Substitutions in an antibody Fv against dUTP diphosphatase

The surface of dUTP diphosphatase covered by this antibody Fv combined loops with short stretches of helix and strand, and mixed many charged side chains with a few nonpolar ones. All structures and binding changes here were computed from modelled interfaces, and none was measured.

Target sequence: MIKIKLTHPDCMPKIGSEEAAGMDLRAFFGTNPNSDLRAIAPGKSLMIDTGVAMEIPQGWVGIVVPRSSLGKRKLMIANTAGVIDSDYRGTIKMNLFNYGSELQTLENFERLCQIVIVPHYSTHHFEIVDELEETVRGEGGFGSSGSK

Starting Fv: VH: DVQLQESGPSLVKPSQTLSLTCSVTGDLRKVREVSWIRKFPGNRLEYMGFVDSRDETYYNPSLKSRISITRDTSKNQYYLDLNSVTTEDTATYYCANLKNGYWGQGTLVTVSA VL: DIVLTQSPATLSVTPGNSVSLSCRASQSIVNVLHWYQQKSHESPRLLIKYANTLLSGIPSRFSGSGSGTDFTLSINSVETEDFGMYFCQQDLYYPETFGGGTKLEIK

Predicted complex (target, then binder):
């Protein structure tokens, strides 16, 4: 059970299906109806607050990625994906970048991204070695197969 | 204040396309998404889908191969098309903005030979 | 899909008495449950959002409670205008789903 805190009730995430891996997060610009739009000019970025804070369980991480609709509008998350650590208690934010040639407007409470909660192996547990165990793939790349 | 009103034929023959229009008036800033919901005889309600201000759609998987929801922003109208209807599609059809609780009056569509 | 089961199917009450209507979800929907009233030949009227938040203009005799899977709509001192259908809706998962309804009728 993941506890979620909302800055406003309408920040409530949406889930695609019972088997969906993630939940949709929305833009939150406040409650002033006269200031419910934001714009991102070509080549510019805008930090977007989702109004959602989470208690992600220890051993798990939140990965924030854009919804497919953002790519169609030539918007991306400037740092590719958000990494939300299990001890973070602030609202989830995303820095959107307009790599297109047209002005893009965002509406308050519009679904922009999704968060997927996944288990992780702690990078604090590593060891430096001289050799790694061999595999059939070895150092081969995509589509490689071992010699036969 | 927002008003939604459904319009279209009340009788459709099996295998035809049911086409309905939702006209929206009033404070359009409050209507960023319009959903279609139908009520079958016996009072069962079914969410059909939505279209939003970005032309993004969602369709209930039970209808996905048959349903299309579109809009015309210049007319503030939203359209429901349901293809290949059968008598089981007989229902009262509503358009709604569910976020704010605005519903149209509903229109009964009967599918019969 | 999330199944919402409302009970009872019909509830007969004398005006002035209080009633409670139940909605049970097939899995947790947190608090993302909304209550509607629908009178004959009218569109649904949203009463309560997020389990317990009354909409503006709804009489204070209506209240909601519950979270997770079990939800209740309560009407203190039922008035003659309250008779009709009541249904719940979940809005956490796609597709949104509705309960089968409870008919509130005069005893």
């Amino acid at each position: 059970m993941i506890k979620i805190k909302l800055t406003h009730p309408d920040c409530m995430p949406k889930i695609g299906s019972e088997e969906a891996a993630g939940m949709d997060l929305r833009a939150f610009f406040g409650t002033n109806p006269n200031s419910d739009l934001r714009a991102i000019a070509p080549g510019k970025s805008l930090m977007i607050d989702t109004g959602v804070a989470m208690e992600i369980p220890q051993g798990w991480v939140g990965i924030v990625v854009p919804r497919s609709s953002l790519g169609k509008r030539k918007l991306m998350i400037a740092n590719t994906a958000g990494v939300i650590d299990s001890d973070y208690r602030g609202t989830i934010k995303m820095n959107l970048f307009n790599y297109g040639s047209e002005l893009q407007t965002l509406e308050n409470f519009e679904r922009l991204c999704q968060i997927v909660i996944v288990p992780h192996y702690s990078t604090h547990h590593f060891e430096i070695v001289d050799e790694l165990e061999e595999t059939v793939r070895g150092e081969g790349g995509f589509g490689s197969s071992g010699s036969k | 204040d927002v008003q939604l009103q459904e319009s279209g034929p009340s009788l459709v023959k099996p295998s035809q396309t049911l086409s309905l229009t939702c006209s929206v008036t009033g404070d359009l800033r409050k209507v960023r998404e319009v959903s279609w919901i139908r009520k079958f005889p016996g009072n069962r309600l079914e969410y059909m889908g939505f279209v939003d201000s970005r032309d993004e759609t969602y369709y209930n998987p039970s209808l996905k191969s048959r349903i299309s929801i579109t809009r015309d922003t210049s007319k503030n109208q939203y359209y429901l098309d349901l293809n290949s209807v059968t008598t089981e599609d007989t229902a009262t059809y509503y358009c709604a903005n569910l976020k704010n609780g605005y519903w149209g009056q509903g229109t009964l569509v009967t599918v019969s030979a | 899909d999330i199944v919402l089961t409302q009970s009872p199917a019909t509830l007969s009450v004398t005006p002035g008495n209080s009633v409670s209507l139940s909605c049970r979800a097939s899995q947790s929907i947190v608090n993302v449950l909304h209550w509607y009233q629908q009178k004959s030949h009218e569109s649904p009227r949203l009463l309560i959002k997020y389990a317990n938040t009354l909409l503006s203009g709804i009489p204070s005799r209506f209240s909601g409670s519950g979270s997770g899977t079990d939800f209740t709509l309560s009407i203190n001192s039922v008035e003659t205008e309250d008779f009709g259908m009541y249904f719940c809706q979940q809005d956490l998962y796609y597709p949104e789903t509705f309960g089968g309804g409870t008919k509130l009728e005069i005893k």

Numbering is sequential along each chain. Binder residues are marked heavy or light, and unmarked residues belong to the target.

The first design changed light Asn31 to Val in CDR-L1 and light Tyr94 to Asp in CDR-L3. The asparagine had grazed Met12, while the tyrosine had packed on Lys14 and Gly16 and hydrogen-bonded to Arg111 and, backbone to backbone, Ile15. The Fv bearing both was predicted to engage the target more tightly than the starting design. The valine still only grazed Met12, but the aspartate kept the backbone bond and formed salt bridges with Lys14 and Arg111. An acid between two bases was the likelier source of the gain, though neither substitution was tried alone. Both were carried forward.

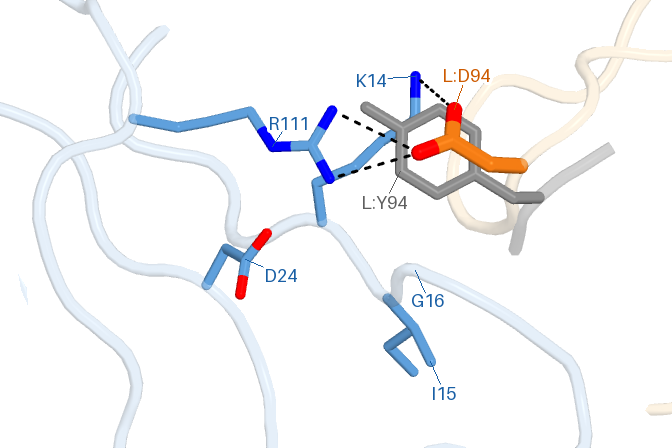
Light Tyr94 to Asp beside Lys14, Ile15, Gly16 and Arg111, with the old side chain gray, the new one orange and target residues blue. Throughout, dashed lines are the polar contacts of just the one model drawn; the discussion ignores those that don't recur across predictions.

Heavy Arg32 to Tyr replaced a CDR-H1 residue that had formed a salt bridge with Asp36 and packed on Leu37 and Glu107. Against the best design so far, the predicted effect on affinity was detrimental. The tyrosine kept only the packing on Glu107, and this acidic patch probably missed the positive charge.

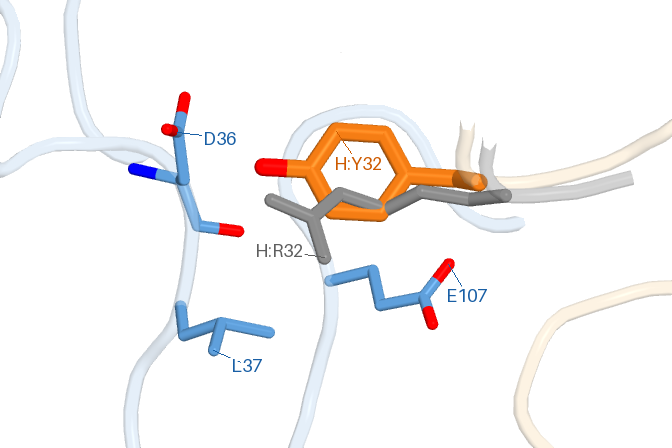
Heavy Arg32 to Tyr beside Asp36, Leu37 and Glu107.

Light Tyr50 to Leu removed a CDR-L2 ring that had rested on Pro9 and Met12, with hydrogen bonds to Asp10 and the Pro9 backbone. With this substitution, the Fv was expected to be a far looser partner. The model could not place it reliably, leaving no new contacts to read. Leucine has neither a flat ring nor a hydroxyl, and both may have mattered.

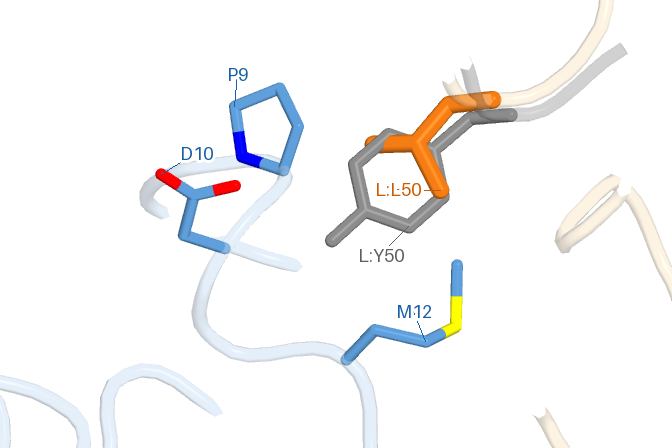
Light Tyr50 to Leu beside Pro9, Asp10 and Met12.

Heavy Arg54 to His altered CDR-H2, where the arginine had formed salt bridges with Glu107 and Glu110 and bonded to the Thr105 backbone, while lying against the like-charged Arg73. Predicted binding improved. The histidine packed on Arg73 and hydrogen-bonded to both it and Glu110. A mostly neutral ring that can donate and accept hydrogen bonds plausibly relieved the repulsion while engaging both neighbours. This became the best design so far.

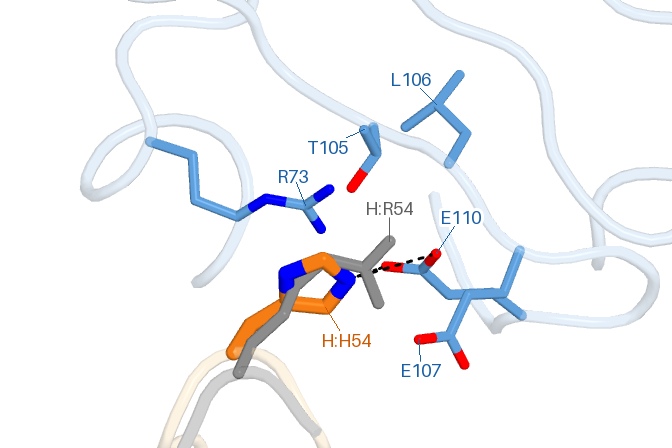
Heavy Arg54 to His beside Arg73, Thr105, Glu107 and Glu110.

The next design paired light Val31 to Phe with light Tyr93 to His. The valine had brushed Met12, and the tyrosine, in CDR-L3, had lain across Ile15, Ser17 and Glu18. This Fv was modelled as engaging the target less tightly than the best design so far. The phenylalanine packed on Met12, but the histidine reached only Ile15. Light Tyr50 also left Met12, and light Asp91 lost its salt bridge with Lys14. Either substitution could have been responsible.

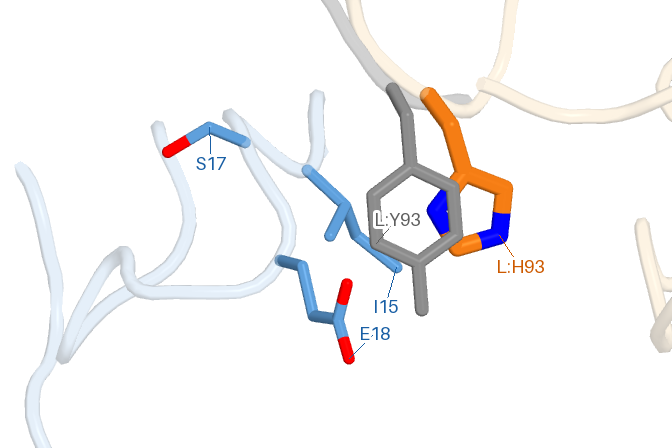
Light Tyr93 to His beside Ile15, Ser17 and Glu18.

Heavy His54 to Gln was combined with heavy Glu56 to Trp, both in CDR-H2. The histidine had bonded to Arg73 and Glu110, and the glutamate had packed on Ser69 and formed a salt bridge with Lys72. The computed effect on affinity was strongly detrimental. The glutamine merely rested on Arg73, and the tryptophan lay on Arg67, Ser68 and Ser69. The added packing apparently could not replace the polar bonds lost at the two positions.

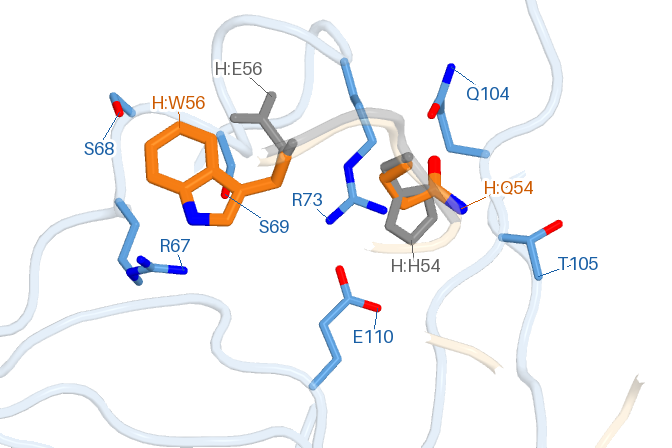
Heavy His54 to Gln and heavy Glu56 to Trp beside Arg67, Ser68, Ser69, Arg73 and Glu110.

Heavy Arg32 to Lys came with heavy Ser53 to Glu in CDR-H2. The arginine had contacted Asp36, Leu37 and Glu107, and the serine had hydrogen-bonded to Glu107. The pair was predicted to make the Fv a much looser partner, and no dependable binding position emerged. Putting an acid beside Glu107 may have caused repulsion, although the lysine, despite keeping the charge, could also have contributed.

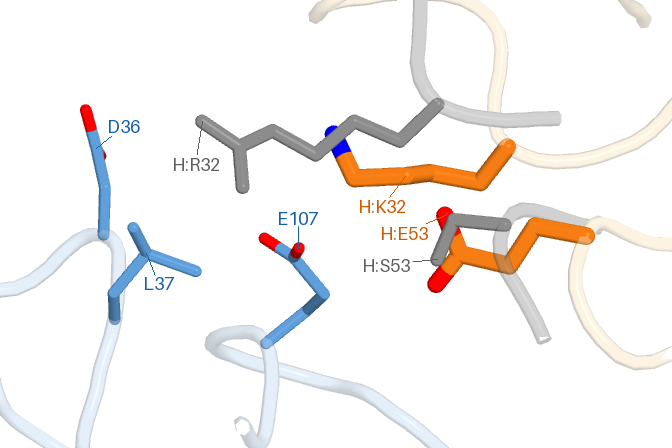
Heavy Arg32 to Lys and heavy Ser53 to Glu beside Asp36, Leu37 and Glu107.

Heavy Lys99 to Arg, in CDR-H3, was tried with light Asp94 to Glu. The lysine had bonded to the Asn108 backbone, and the aspartate had held Lys14 and Arg111 through salt bridges. Modelled binding improved. The arginine bonded to the Phe109 backbone instead, despite sitting near the like-charged Arg26. The longer acid kept the Arg111 salt bridge and the Ile15 backbone bond, but now packed on Lys14 without a salt bridge. These exchanges did not clearly explain the gain or assign it to either substitution. Both were carried forward.

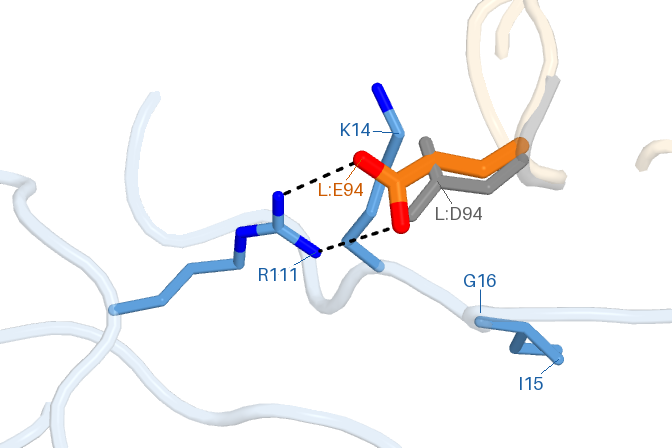
Light Asp94 to Glu beside Lys14, Ile15, Gly16 and Arg111.

Light Val32 to Ala, in CDR-L1, accompanied light Tyr93 to Phe. The valine had packed on Met12, and the tyrosine on Ile15 and Glu18. The resulting Fv was expected to hold the target less tightly than the best design so far. The alanine still met Met12, but the phenylalanine lost Glu18, and the salt bridge from light Asp91 to Lys14 disappeared. Trimming either side chain could have loosened the fit.

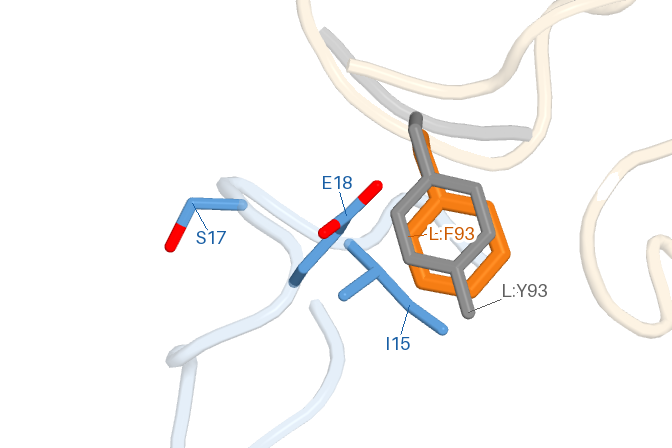
Light Tyr93 to Phe beside Ile15, Ser17 and Glu18.

Light Val30 to Phe enlarged a CDR-L1 residue that had no consistent contact with the target. The predicted effect on affinity was unfavourable. The ring reached Met1, while light Asp91 traded its salt bridge with Lys14 for a backbone hydrogen bond. The bulk may have disturbed the neighbouring CDR-L3 loop.

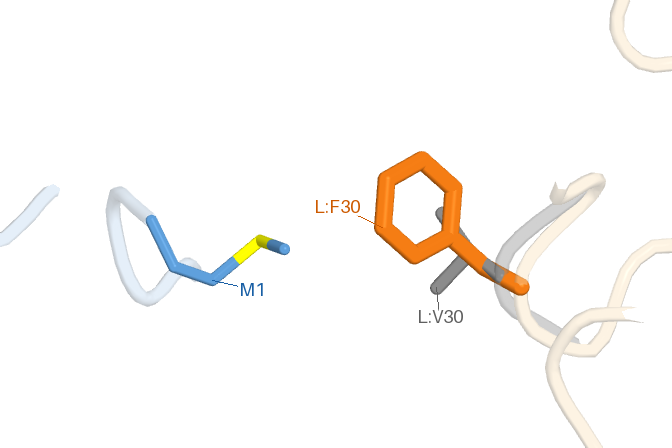
Light Val30 to Phe beside Met1.

Another design joined light Val30 to Phe with light Val31 to Asp. The first valine had made no lasting contact, and the second had skimmed Met12. The target was predicted to find this Fv a far looser partner. Neither new residue gained a contact, and salt bridges were lost from heavy Glu56 to Lys72 and from light Asp91 to Lys14. The drop exceeded that with the phenylalanine alone, implicating the aspartate, though its own contacts did not show why.

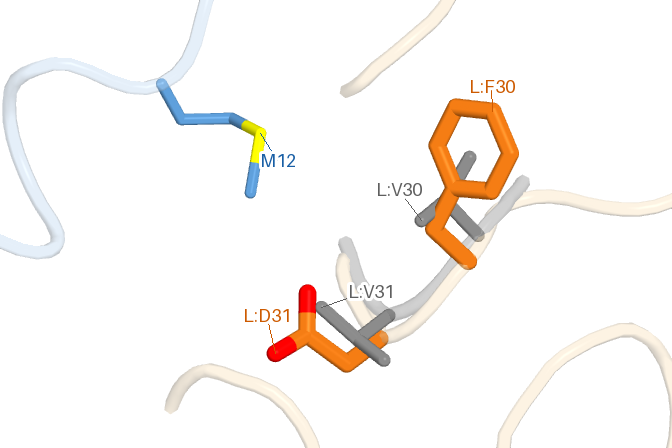
Light Val30 to Phe and light Val31 to Asp near Met12.

Light Val30 to Phe was also paired with light Thr53 to Ile in CDR-L2. Neither original residue had touched the target consistently. Computed binding worsened. The isoleucine packed on Pro9, the phenylalanine found no stable partner, and light Asp91 again lost its salt bridge with Lys14. The phenylalanine had been unfavourable alone, so the isoleucine's own effect remained unclear.

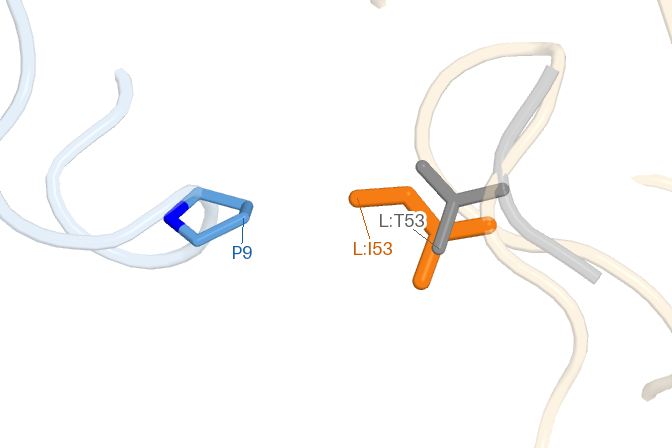
Light Thr53 to Ile beside Pro9.

Heavy His54 to Gln was next combined with heavy Arg99 to Tyr. The histidine had linked Arg73 and Glu110, and the arginine had bonded to the Phe109 backbone. This Fv was predicted to engage the target much less tightly than the best design so far. The tyrosine packed on Asp10 and gave up the backbone bond, while the glutamine again made neither of the histidine's hydrogen bonds. Both designs with that glutamine fell sharply, which made it a suspect, but it was never tried alone.

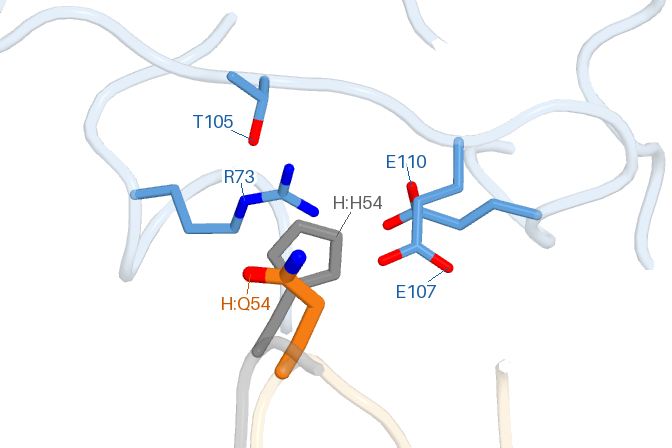
Heavy His54 to Gln beside Arg73, Thr105, Glu107 and Glu110.

Light Leu92 to Asp replaced a CDR-L3 residue that had packed on Ile15 and shared a backbone hydrogen bond with it. The expected effect on affinity was severely detrimental, and the model found no trustworthy arrangement of the complex. A short, charged side chain probably could not cover the nonpolar Ile15 as leucine had.

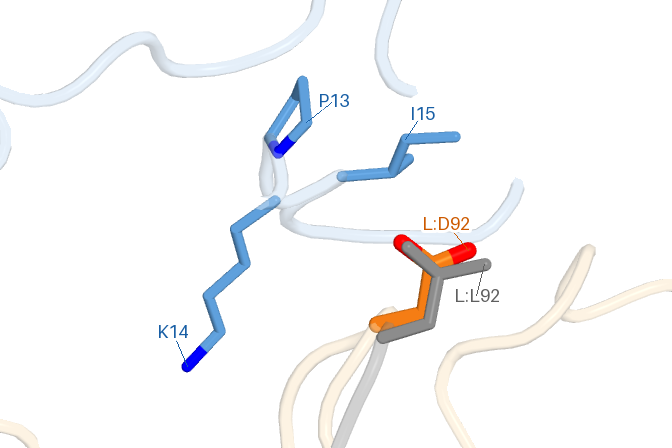
Light Leu92 to Asp beside Pro13, Lys14 and Ile15.

Light Val32 to Ala, on its own, shortened a side chain that had packed on Met12. It was predicted to make the Fv a looser partner. The alanine hardly reached Met12, light Leu92 came into contact with that methionine, and light Asp91 lost its salt bridge with Lys14. The valine's extra bulk probably supported the local fit, and its removal could have accounted for the earlier loss alongside light Tyr93 to Phe.

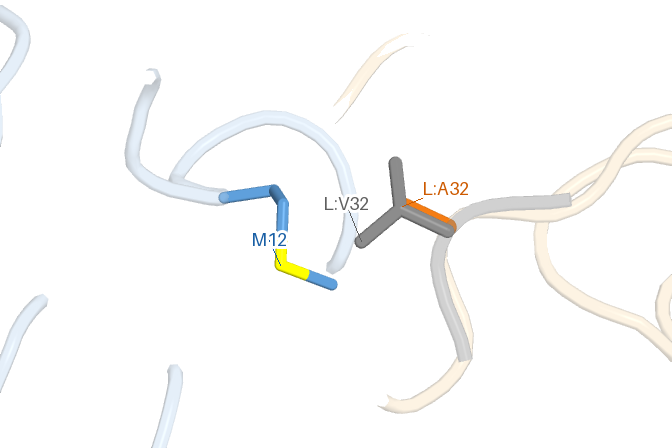
Light Val32 to Ala beside Met12.

The best design overall carried heavy Arg54 to His, heavy Lys99 to Arg, light Asn31 to Val and light Tyr94 to Glu, the last by way of Asp. It was predicted to bind far more tightly than the starting Fv, with moderate confidence in the modelled interface.

Final Fv: VH: DVQLQESGPSLVKPSQTLSLTCSVTGDLRKVREVSWIRKFPGNRLEYMGFVDSHDETYYNPSLKSRISITRDTSKNQYYLDLNSVTTEDTATYYCANLRNGYWGQGTLVTVSA VL: DIVLTQSPATLSVTPGNSVSLSCRASQSIVVVLHWYQQKSHESPRLLIKYANTLLSGIPSRFSGSGSGTDFTLSINSVETEDFGMYFCQQDLYEPETFGGGTKLEIK

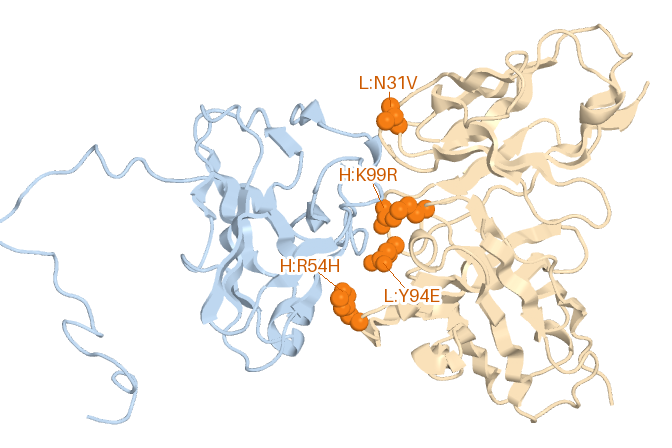
The final complex, with the target pale blue, the binder pale orange and side chains that differ from the start as orange spheres.

On the light chain, the predictions favoured nonpolar cover for Pro9, Met12 and Ile15, supplied by light Tyr50, light Val32 and light Leu92, with light Tyr93 extending to Glu18. They also favoured acids at light 91, 94 and 96, facing Lys14 and Arg111. Every design that lost the salt bridge from light Asp91 to Lys14 fared worse.

On the heavy chain, they favoured arginine at heavy 32 beside Asp36 and histidine at heavy 54 between Arg73 and Glu110. Evidence from paired substitutions also supported a small hydrogen-bonding residue at heavy 53, an acid at heavy 56 facing Lys72, and a basic residue at heavy 99 reaching the target backbone.

The predictions argued against acids at light 31 or 92, a bulky ring at light 30, shrinking light 32 or 50, and trading salt bridges or hydrogen bonds for aromatic packing alone.